The target is the ribonuclease P protein component from Propionibacteriales.

Target sequence: MLPASHRLSSAADFQLAVRRGRRAGGPLVVVHLVTPNVDKATSSFSDPGFTDPVRVGFVVSRAVGPAVTRNRVKRRLRHLMRERVASLPVGSLVVVRAMSGAAGATYRDLGEALDRCLGRVVSS

Starting nanobody, numbered sequentially along the chain: EVQLVESGGGLVRAGGSLRLSCAASLRSSTLVIKAMGWFRQDPGKEREFVAAIDAITGDTSYPDSVKGRFTISKDNARNAVYLQMNNLKPEDTAVYYCAVLVSNSTTLSYKVYWGQGTQVTVSS

Predicted starting complex, target first:
């Protein structure tokens, strides 16, 4: 389960990620990522009482299905992202959108799709 | 869990150059380097930020006092960070410290590790 400290809850931050973020996607998921500049990482060196983790938000398209299905897909994506936040820059805002293919996808398929999208939005 | 080895300090004449190196040894596969940086400290003064690099994006940050003269770079394969210092001035004389911000992918916690420091002395 993704801890509460890593959950995106602000509508403004959702909008920021979708509007200003880098985007990658396919038939299962779309990922939006905003990375802060390195100044946030610099602050973490100076104040190891670190309080600005990666924040992850989820949007599940109506095309995924009825509410029970959408909630199941959202829970699976939240669990999969728990394992992946450590590999993102400090202070990133991430929005994961479930697409129509997500309802029929296996847990492994969703994880592989997330890995591909995250790799594409994280610049080298 | 993380050991840092710094090298490359020394005595140099004003206008000269030095290159500092810092290699990180990670004792666990759950550890992920998020950012790396350099700080410096004169005797009796506070530690001063010199340079930082986001280990994931490669974005860099410098204060005005060194911008244009110092360049931070990384080698992710070696878990190493470098500081190229050009056009050195007597006021650059200090002990230089490597710093590494590390995330634990299991606990989602962050910790800063510091090197022992290397002396840089710039004679006029």
């Amino acid at each position: 389960m993704l801890p509460a400290s890593h959950r995106l809850s602000s509508a403004a931050d959702f909008q920021l990620a979708v509007r200003r973020g880098r985007r990658a996607g396919g038939p299962l998921v779309v990922v939006h990522l905003v990375t802060p500049n390195v100044d946030k990482a610099t602050s973490s060196f100076s104040d190891p009482g670190f309080t600005d983790p990666v924040r992850v938000g989820f949007v599940v398209s109506r095309a995924v299905g009825p509410a029970v299905t959408r909630n199941r897909v959202k829970r699976r994506l939240r669990h999969l992202m728990r394992e992946r936040v450590a590999s993102l820059p400090v202070g990133s805002l991430v929005v994961v959108r479930a697409m129509s293919g997500a309802a029929g996808a296996t847990y492994r398929d969703l994880g592989e799709a997330l890995d591909r999208c995250l790799g594409r939005v994280v610049s080298s | 869990e993380v050991q840092l080895v710094e090298s490359g300090g020394g005595l140099v004449r004003a206008g000269g150059s030095l290159r500092l190196s810092c290699a990180a040894s990670l004792r666990s596969s759950t550890l992920v380097i998020k950012a790396m940086g350099w700080f410096r400290q004169d005797p009796g003064k506070e530690r001063e930020f010199v340079a930082a690099i986001d280990a994931i994006t490669g974005d860099t940050s410098y204060p005005d006092s060194v911008k244009g003269r110092f360049t931070i770079s990384k080698d992710n394969a070696r878990n190493a960070v470098y500081l190229q210092m050009n056009n050195l001035k007597p006021e650059d004389t200090a002990v230089y410290y490597c710093a590494v911000l590390v995330s634990n992918s299991t606990t989602l916690s962050y910790k800063v590790y510091w090197g022992q420091g290397t002396q840089v002395t710039v004679s006029s």

Every structure described here is predicted, and every effect rests on a computed score for the modelled interface rather than on a measurement.

The first variant carries I56Y, in CDR2 of the binder, where the isoleucine rests against Leu88 and Pro89 of a target loop. It is inferior to the starting design by the score. The tyrosine cannot be placed with confidence, but its ring may be too large for a site that accommodates a compact aliphatic side chain.

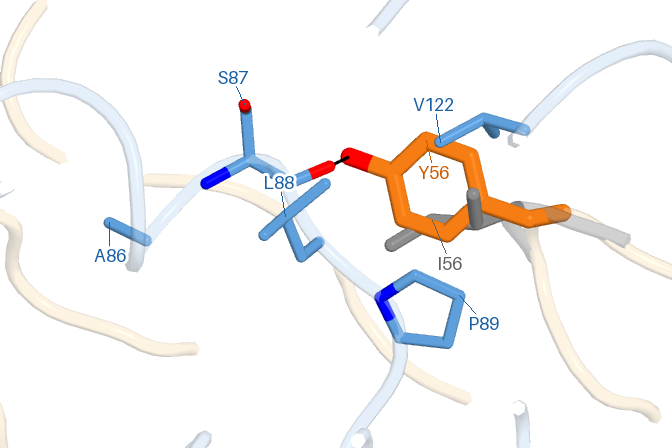
I56Y is shown near target Leu88 and Pro89, with the old side chain in gray, the new one in orange and target residues in blue. Dashes in these pictures mark polar contacts in a single prediction; the text counts only contacts that most of the models share.

In CDR1, K34Y replaces a lysine that hydrogen bonds to the backbone of target Val85, Ala86 and Leu88 and lies against Pro89 and Val90. The change is predicted to destabilize the complex, and no reliable pose emerges. A target helix gives way to a loop here, and helix ends typically expose carbonyl oxygens. A flexible lysine can donate hydrogen bonds to several of these, which a rigid tyrosine with a single hydroxyl probably cannot.

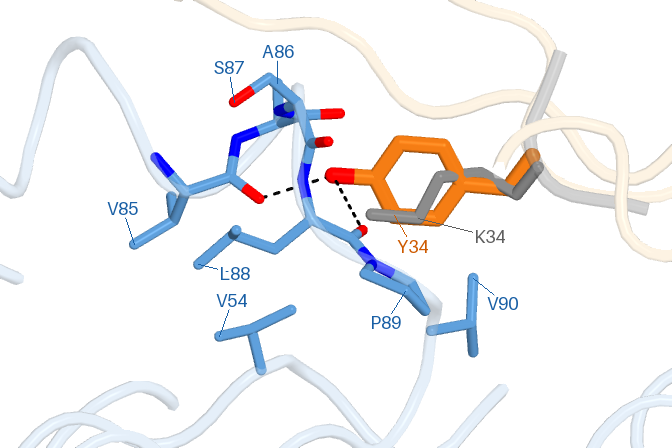
K34Y is shown with target Val85, Ala86, Leu88, Pro89 and Val90.

L101Y/S103L alters two CDR3 residues: Leu101, which contacts target Ser44 and Phe45, and Ser103, which only grazes target Ala86. The calculation disfavors the pair. Both replacements add bulk, so crowding is plausible, but the new contacts are uncertain and neither change can be blamed individually.

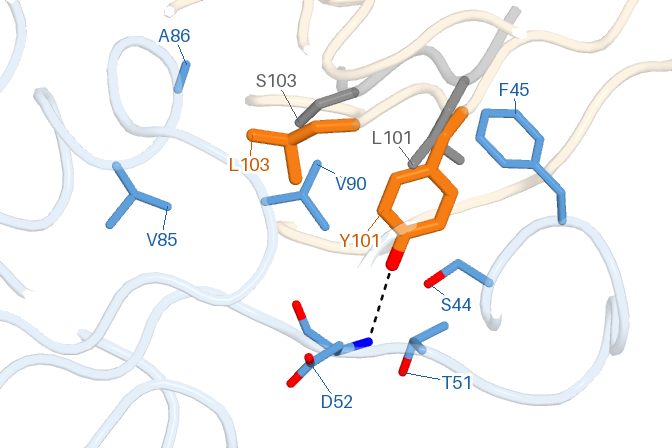
L101Y/S103L is shown with target Ser44, Phe45 and Ala86.

Thr57 of CDR2 makes only glancing contact with target Thr35, Pro89, Ser123 and Ser124. With T57Y, predicted affinity decreases. The model gives no dependable position for the tyrosine, so the contacts do not explain the loss.

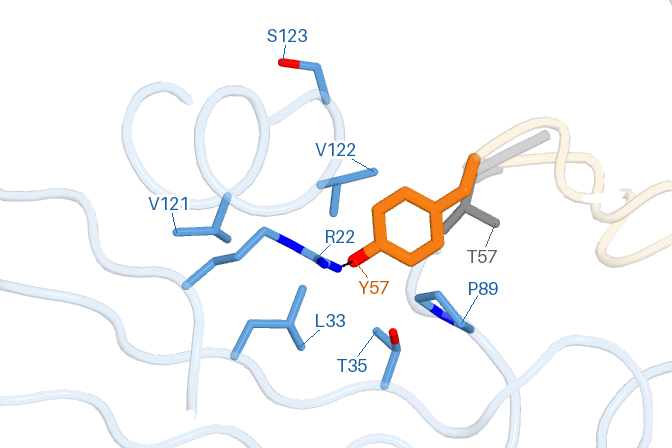
T57Y is shown among target Thr35, Pro89, Val122 and Ser123.

L108R changes a CDR3 leucine that nestles among target Pro3, His6, Arg82 and Val85, bridging the N-terminal loop and a helix. This change is predicted to be deleterious. Its geometry is unresolved, although a positive charge would presumably be unwelcome beside target Arg82 and the nonpolar proline and valine.

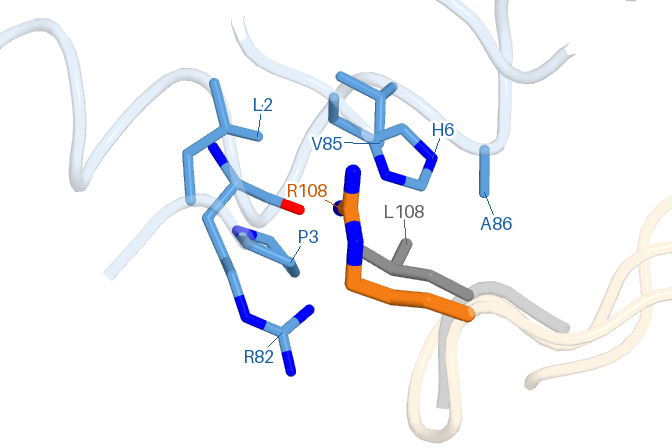
L108R is laid onto the earlier design's pose, beside target Pro3, His6, Arg82 and Val85.

L108G removes the side chain that touches those four target residues. The variant is inferior by the score and yields no trustworthy pose. Since glycine adds neither charge nor bulk, the likely costs are lost nonpolar contact and a more flexible CDR3.

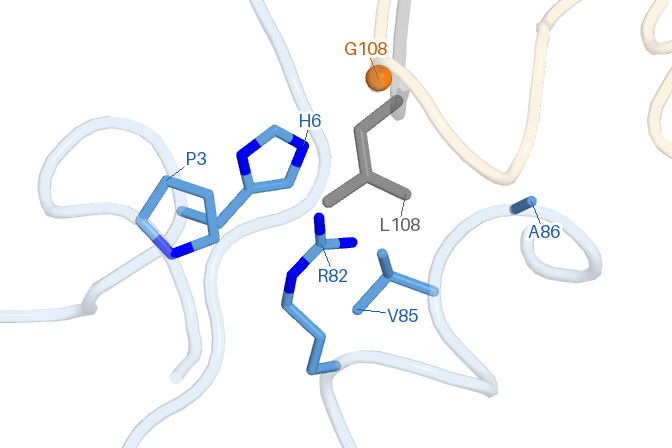
L108G is overlaid on the earlier design's pose, with target Pro3, His6, Arg82 and Val85.

L108V offers the same target patch a hydrophobic residue one carbon smaller than leucine. Predicted affinity decreases relative to the starting design. The valine's contacts are uncertain, but a shorter side chain that branches next to the backbone may fail to span the site.

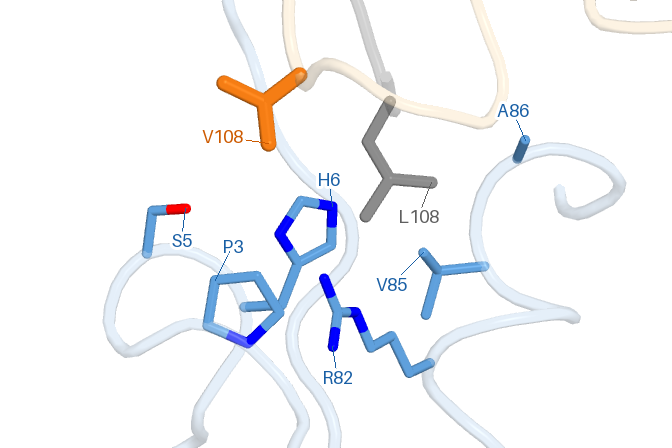
L108V is shown with target Pro3, His6, Arg82 and Val85.

L108Q exchanges the leucine between target Pro3 and Val85 for an uncharged, polar residue of similar size. It is disfavored by the calculation, again without a well-defined pose. Taken together, these substitutions suggest that the site requires both the reach and the nonpolar character of leucine.

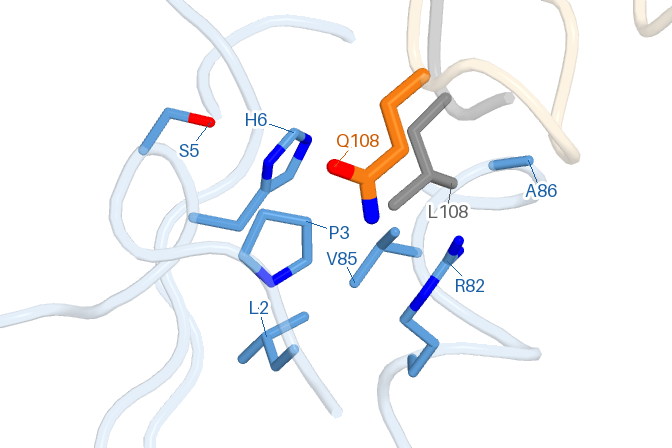
L108Q is placed on the earlier design's pose, near target Leu2, Pro3, His6, Arg82 and Val85.

In CDR2, D54Y replaces an aspartate that brushes target Val38 and Pro89. The substitution is predicted to destabilize the complex. No new contacts can be assigned, and the aspartate's sparse ones offer no explanation. The starting sequence remains the best design so far.

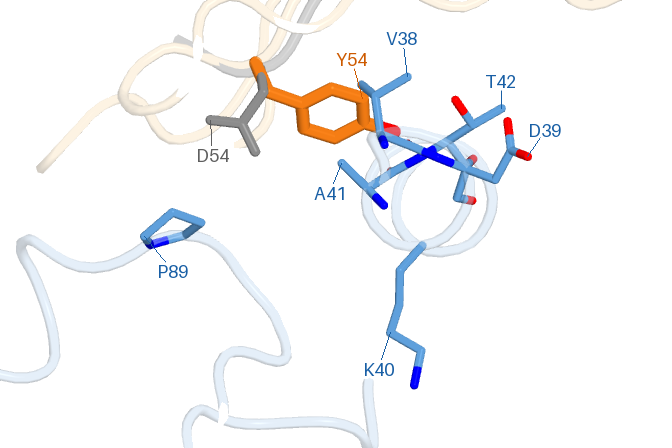
D54Y is laid onto the earlier design's pose, with target Val38, Asp39 and Pro89.

S103V, made alone, changes the CDR3 serine that lightly touches target Ala86. Predicted affinity increases, and the change is carried forward. Val103 now packs against Ala86, while binder Ile56 gains contact with target Ser87 and binder Lys34 loses contact with target Pro89. A small hydrophobic side chain probably suits the alanine's methyl group better than a hydroxyl does. The earlier leucine at this position may have been too large, or its effect may have been masked by L101Y.

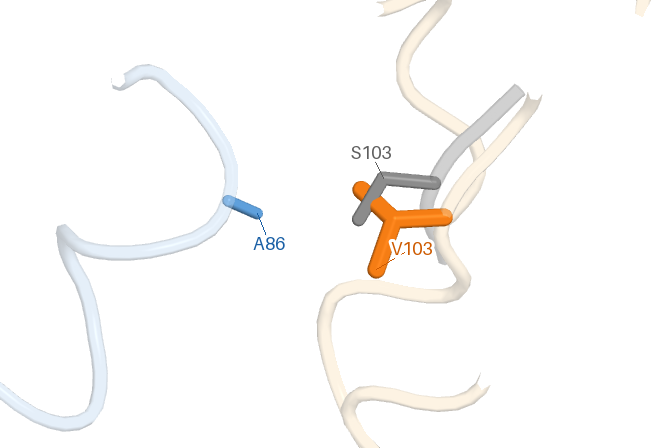
S103V is shown next to target Ala86.

On this new background, K34L replaces the lysine that bonds to the backbone of target Val85, Ala86 and Leu88 and leans on Val90. The variant is far inferior by the score. Although its pose is uncertain, a leucine side chain cannot donate hydrogen bonds, which suggests that nonpolar contact with Val90 is no substitute for them.

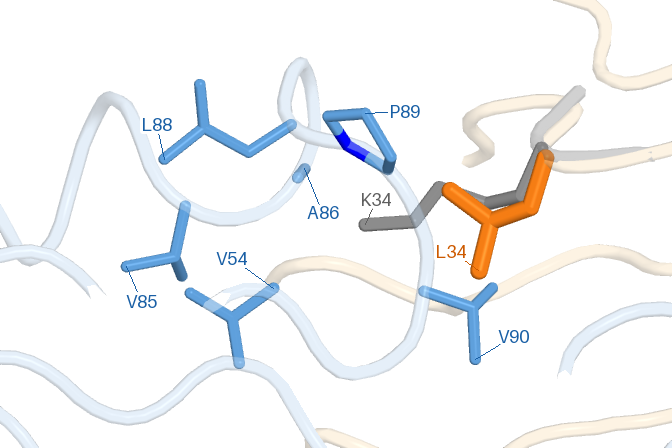
K34L is overlaid on the earlier design's pose, beside target Val85, Ala86, Leu88 and Val90.

L108Q is then tested in the presence of Val103, with the leucine still seated against target Pro3, His6, Arg82 and Val85. It is predicted to be strongly deleterious. The glutamine again has no reliable placement, and the added packing at binder position 103 apparently does not relieve the dependence on this leucine.

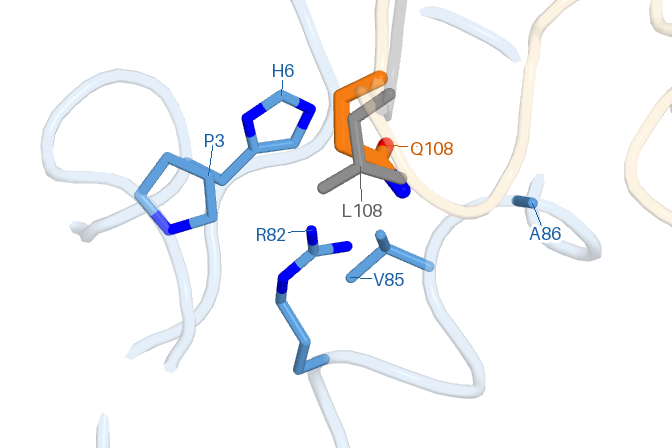
L108Q is placed on the earlier design's pose, among target Pro3, His6, Arg82, Val85 and Ala86.

Y110L alters a CDR3 tyrosine that, in the best design so far, lies against target Pro53. The calculation disfavors it. Leu110 contacts target Thr51 instead, and binder Ile56 loses its packing with target Ser87 and Leu88. Aromatic rings often stack well on proline, and losing this pairing may shift the binder enough to loosen CDR2.

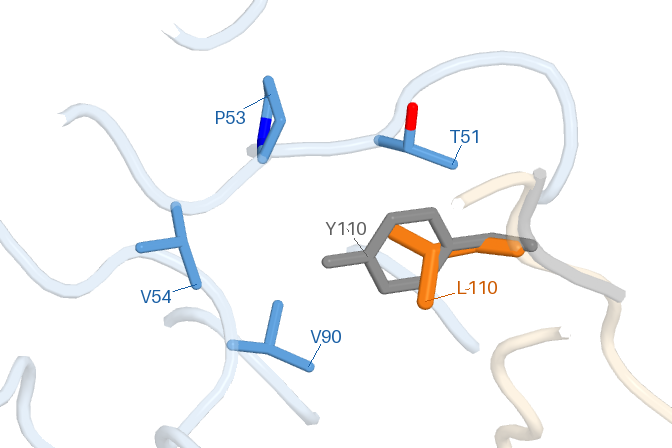
Y110L is shown with target Thr51, Pro53, Val54 and Val90.

K34Q/D59S combines a change to the CDR1 lysine, which bonds to the backbone of target Val85, Ala86 and Leu88, with one to a CDR2 aspartate that rests on target Val38. The variant is superior by the score, and both changes join S103V in the best design so far. Gln34 hydrogen bonds to the backbone of target Ala86 and Val90 and preserves the packing on Val90, whereas Ser59 only skims target Asn37 and Val38. Binder Asp54 gains contact with target Val38, and binder Ile56 no longer packs against target Ser87. An amide can both donate and accept hydrogen bonds, which may suit this exposed backbone, while the serine removes a charge from beside a nonpolar residue. Either change, or both, could account for the gain.

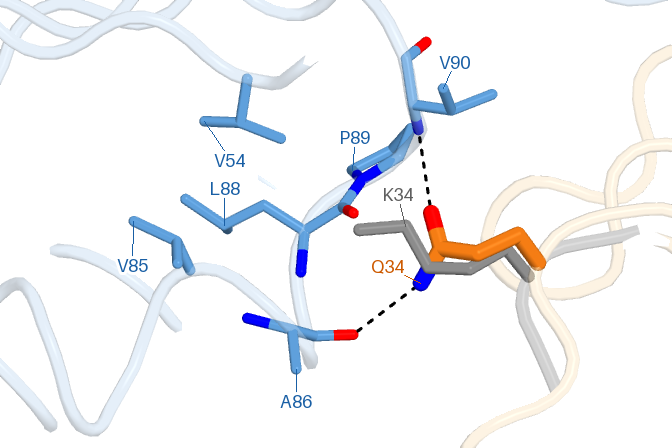
K34Q is shown with target Val85, Ala86, Leu88 and Val90.

A35L enlarges a CDR1 alanine that touches target Phe45. It is predicted to stabilize the complex and is retained. Leu35 reaches both Phe45 and Ala41, about one turn apart on a target helix, and probably fills space that the alanine left empty. Elsewhere, binder Ser59 takes over from Asp54 in packing against target Val38, binder Ser105 gains a backbone hydrogen bond to target Arg82, and binder Leu101 loses contact with target Phe45.

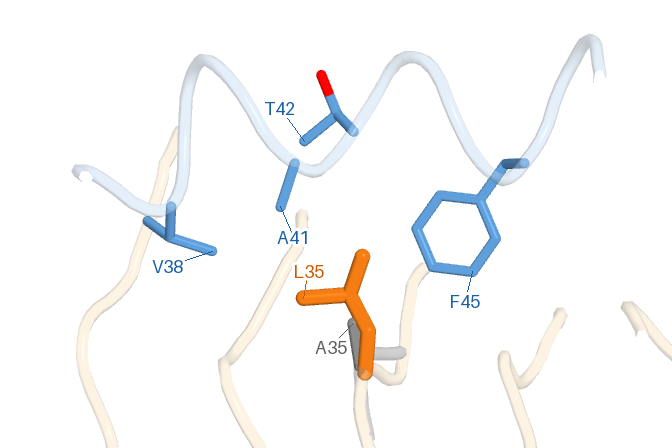
A35L is shown against target Val38, Ala41, Thr42 and Phe45.

Q34F/L108F introduces two phenylalanines. In the best design so far, binder Gln34 bonds to the backbone of target Ala86, Leu88 and Val90, and binder Leu108 keeps its contacts with target Pro3, His6, Arg82 and Val85. Predicted affinity decreases sharply, and the model settles on no convincing arrangement. Phe34 cannot supply the side-chain hydrogen bonds and Phe108 may overfill its site, but the two effects cannot be separated.

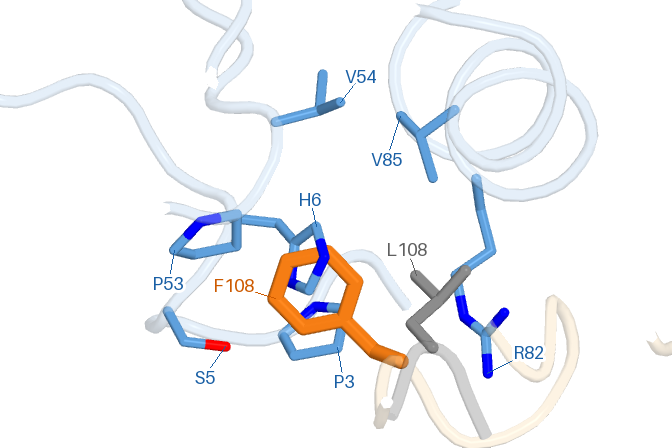
L108F is laid onto the earlier design's pose, with target Pro3, His6, Arg82 and Val85.

The best design overall therefore carries K34Q/A35L/D59S/S103V. It is far superior to the starting design by the score, and its interface is predicted with confidence.

Final sequence: EVQLVESGGGLVRAGGSLRLSCAASLRSSTLVIQLMGWFRQDPGKEREFVAAIDAITGSTSYPDSVKGRFTISKDNARNAVYLQMNNLKPEDTAVYYCAVLVVNSTTLSYKVYWGQGTQVTVSS

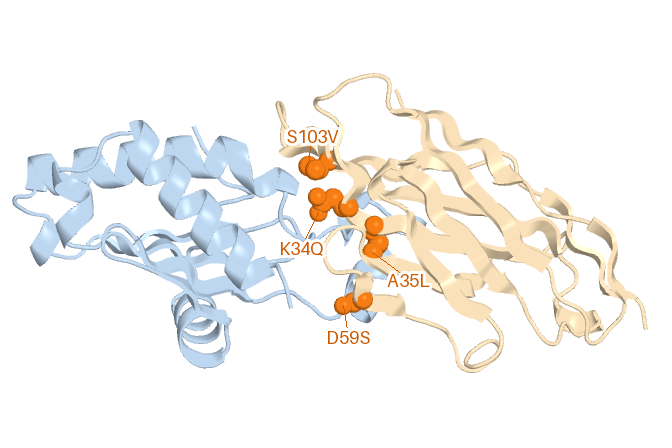
The whole final complex is shown with the target in pale blue, the binder in pale orange and the side chains that differ from the start as orange spheres.

For this target, the predictions favor a binder that combines hydrogen bonds to exposed backbone with closely fitted nonpolar contacts. Binder position 34 calls for a flexible polar side chain directed at the target backbone from Ala86 to Val90, with glutamine, tested only alongside Ser59, giving the best result. Binder position 108 calls for leucine against target Pro3, His6, Arg82 and Val85. Modest hydrophobic enlargement is favored at two small binder residues, giving Leu35 against target Ala41 and Phe45, and Val103 against target Ala86. Binder Ile56 is best kept beside target Leu88 and Pro89, as is Tyr110 beside target Pro53. In the final model, binder Phe39, Ala99, Val112 and Trp114 also surround target Phe45, Ser61 bonds to target Asp39, and Ser105 and Thr106 make backbone hydrogen bonds to target Arg82, although no variant tests these positions.

The predictions argue against aromatic or purely hydrophobic residues at binder position 34, and against shorter, polar or positively charged ones at 108. They also discourage adding aromatic bulk across this interface, since every variant that introduces a tyrosine or phenylalanine is disfavored, even where the original residue makes little contact.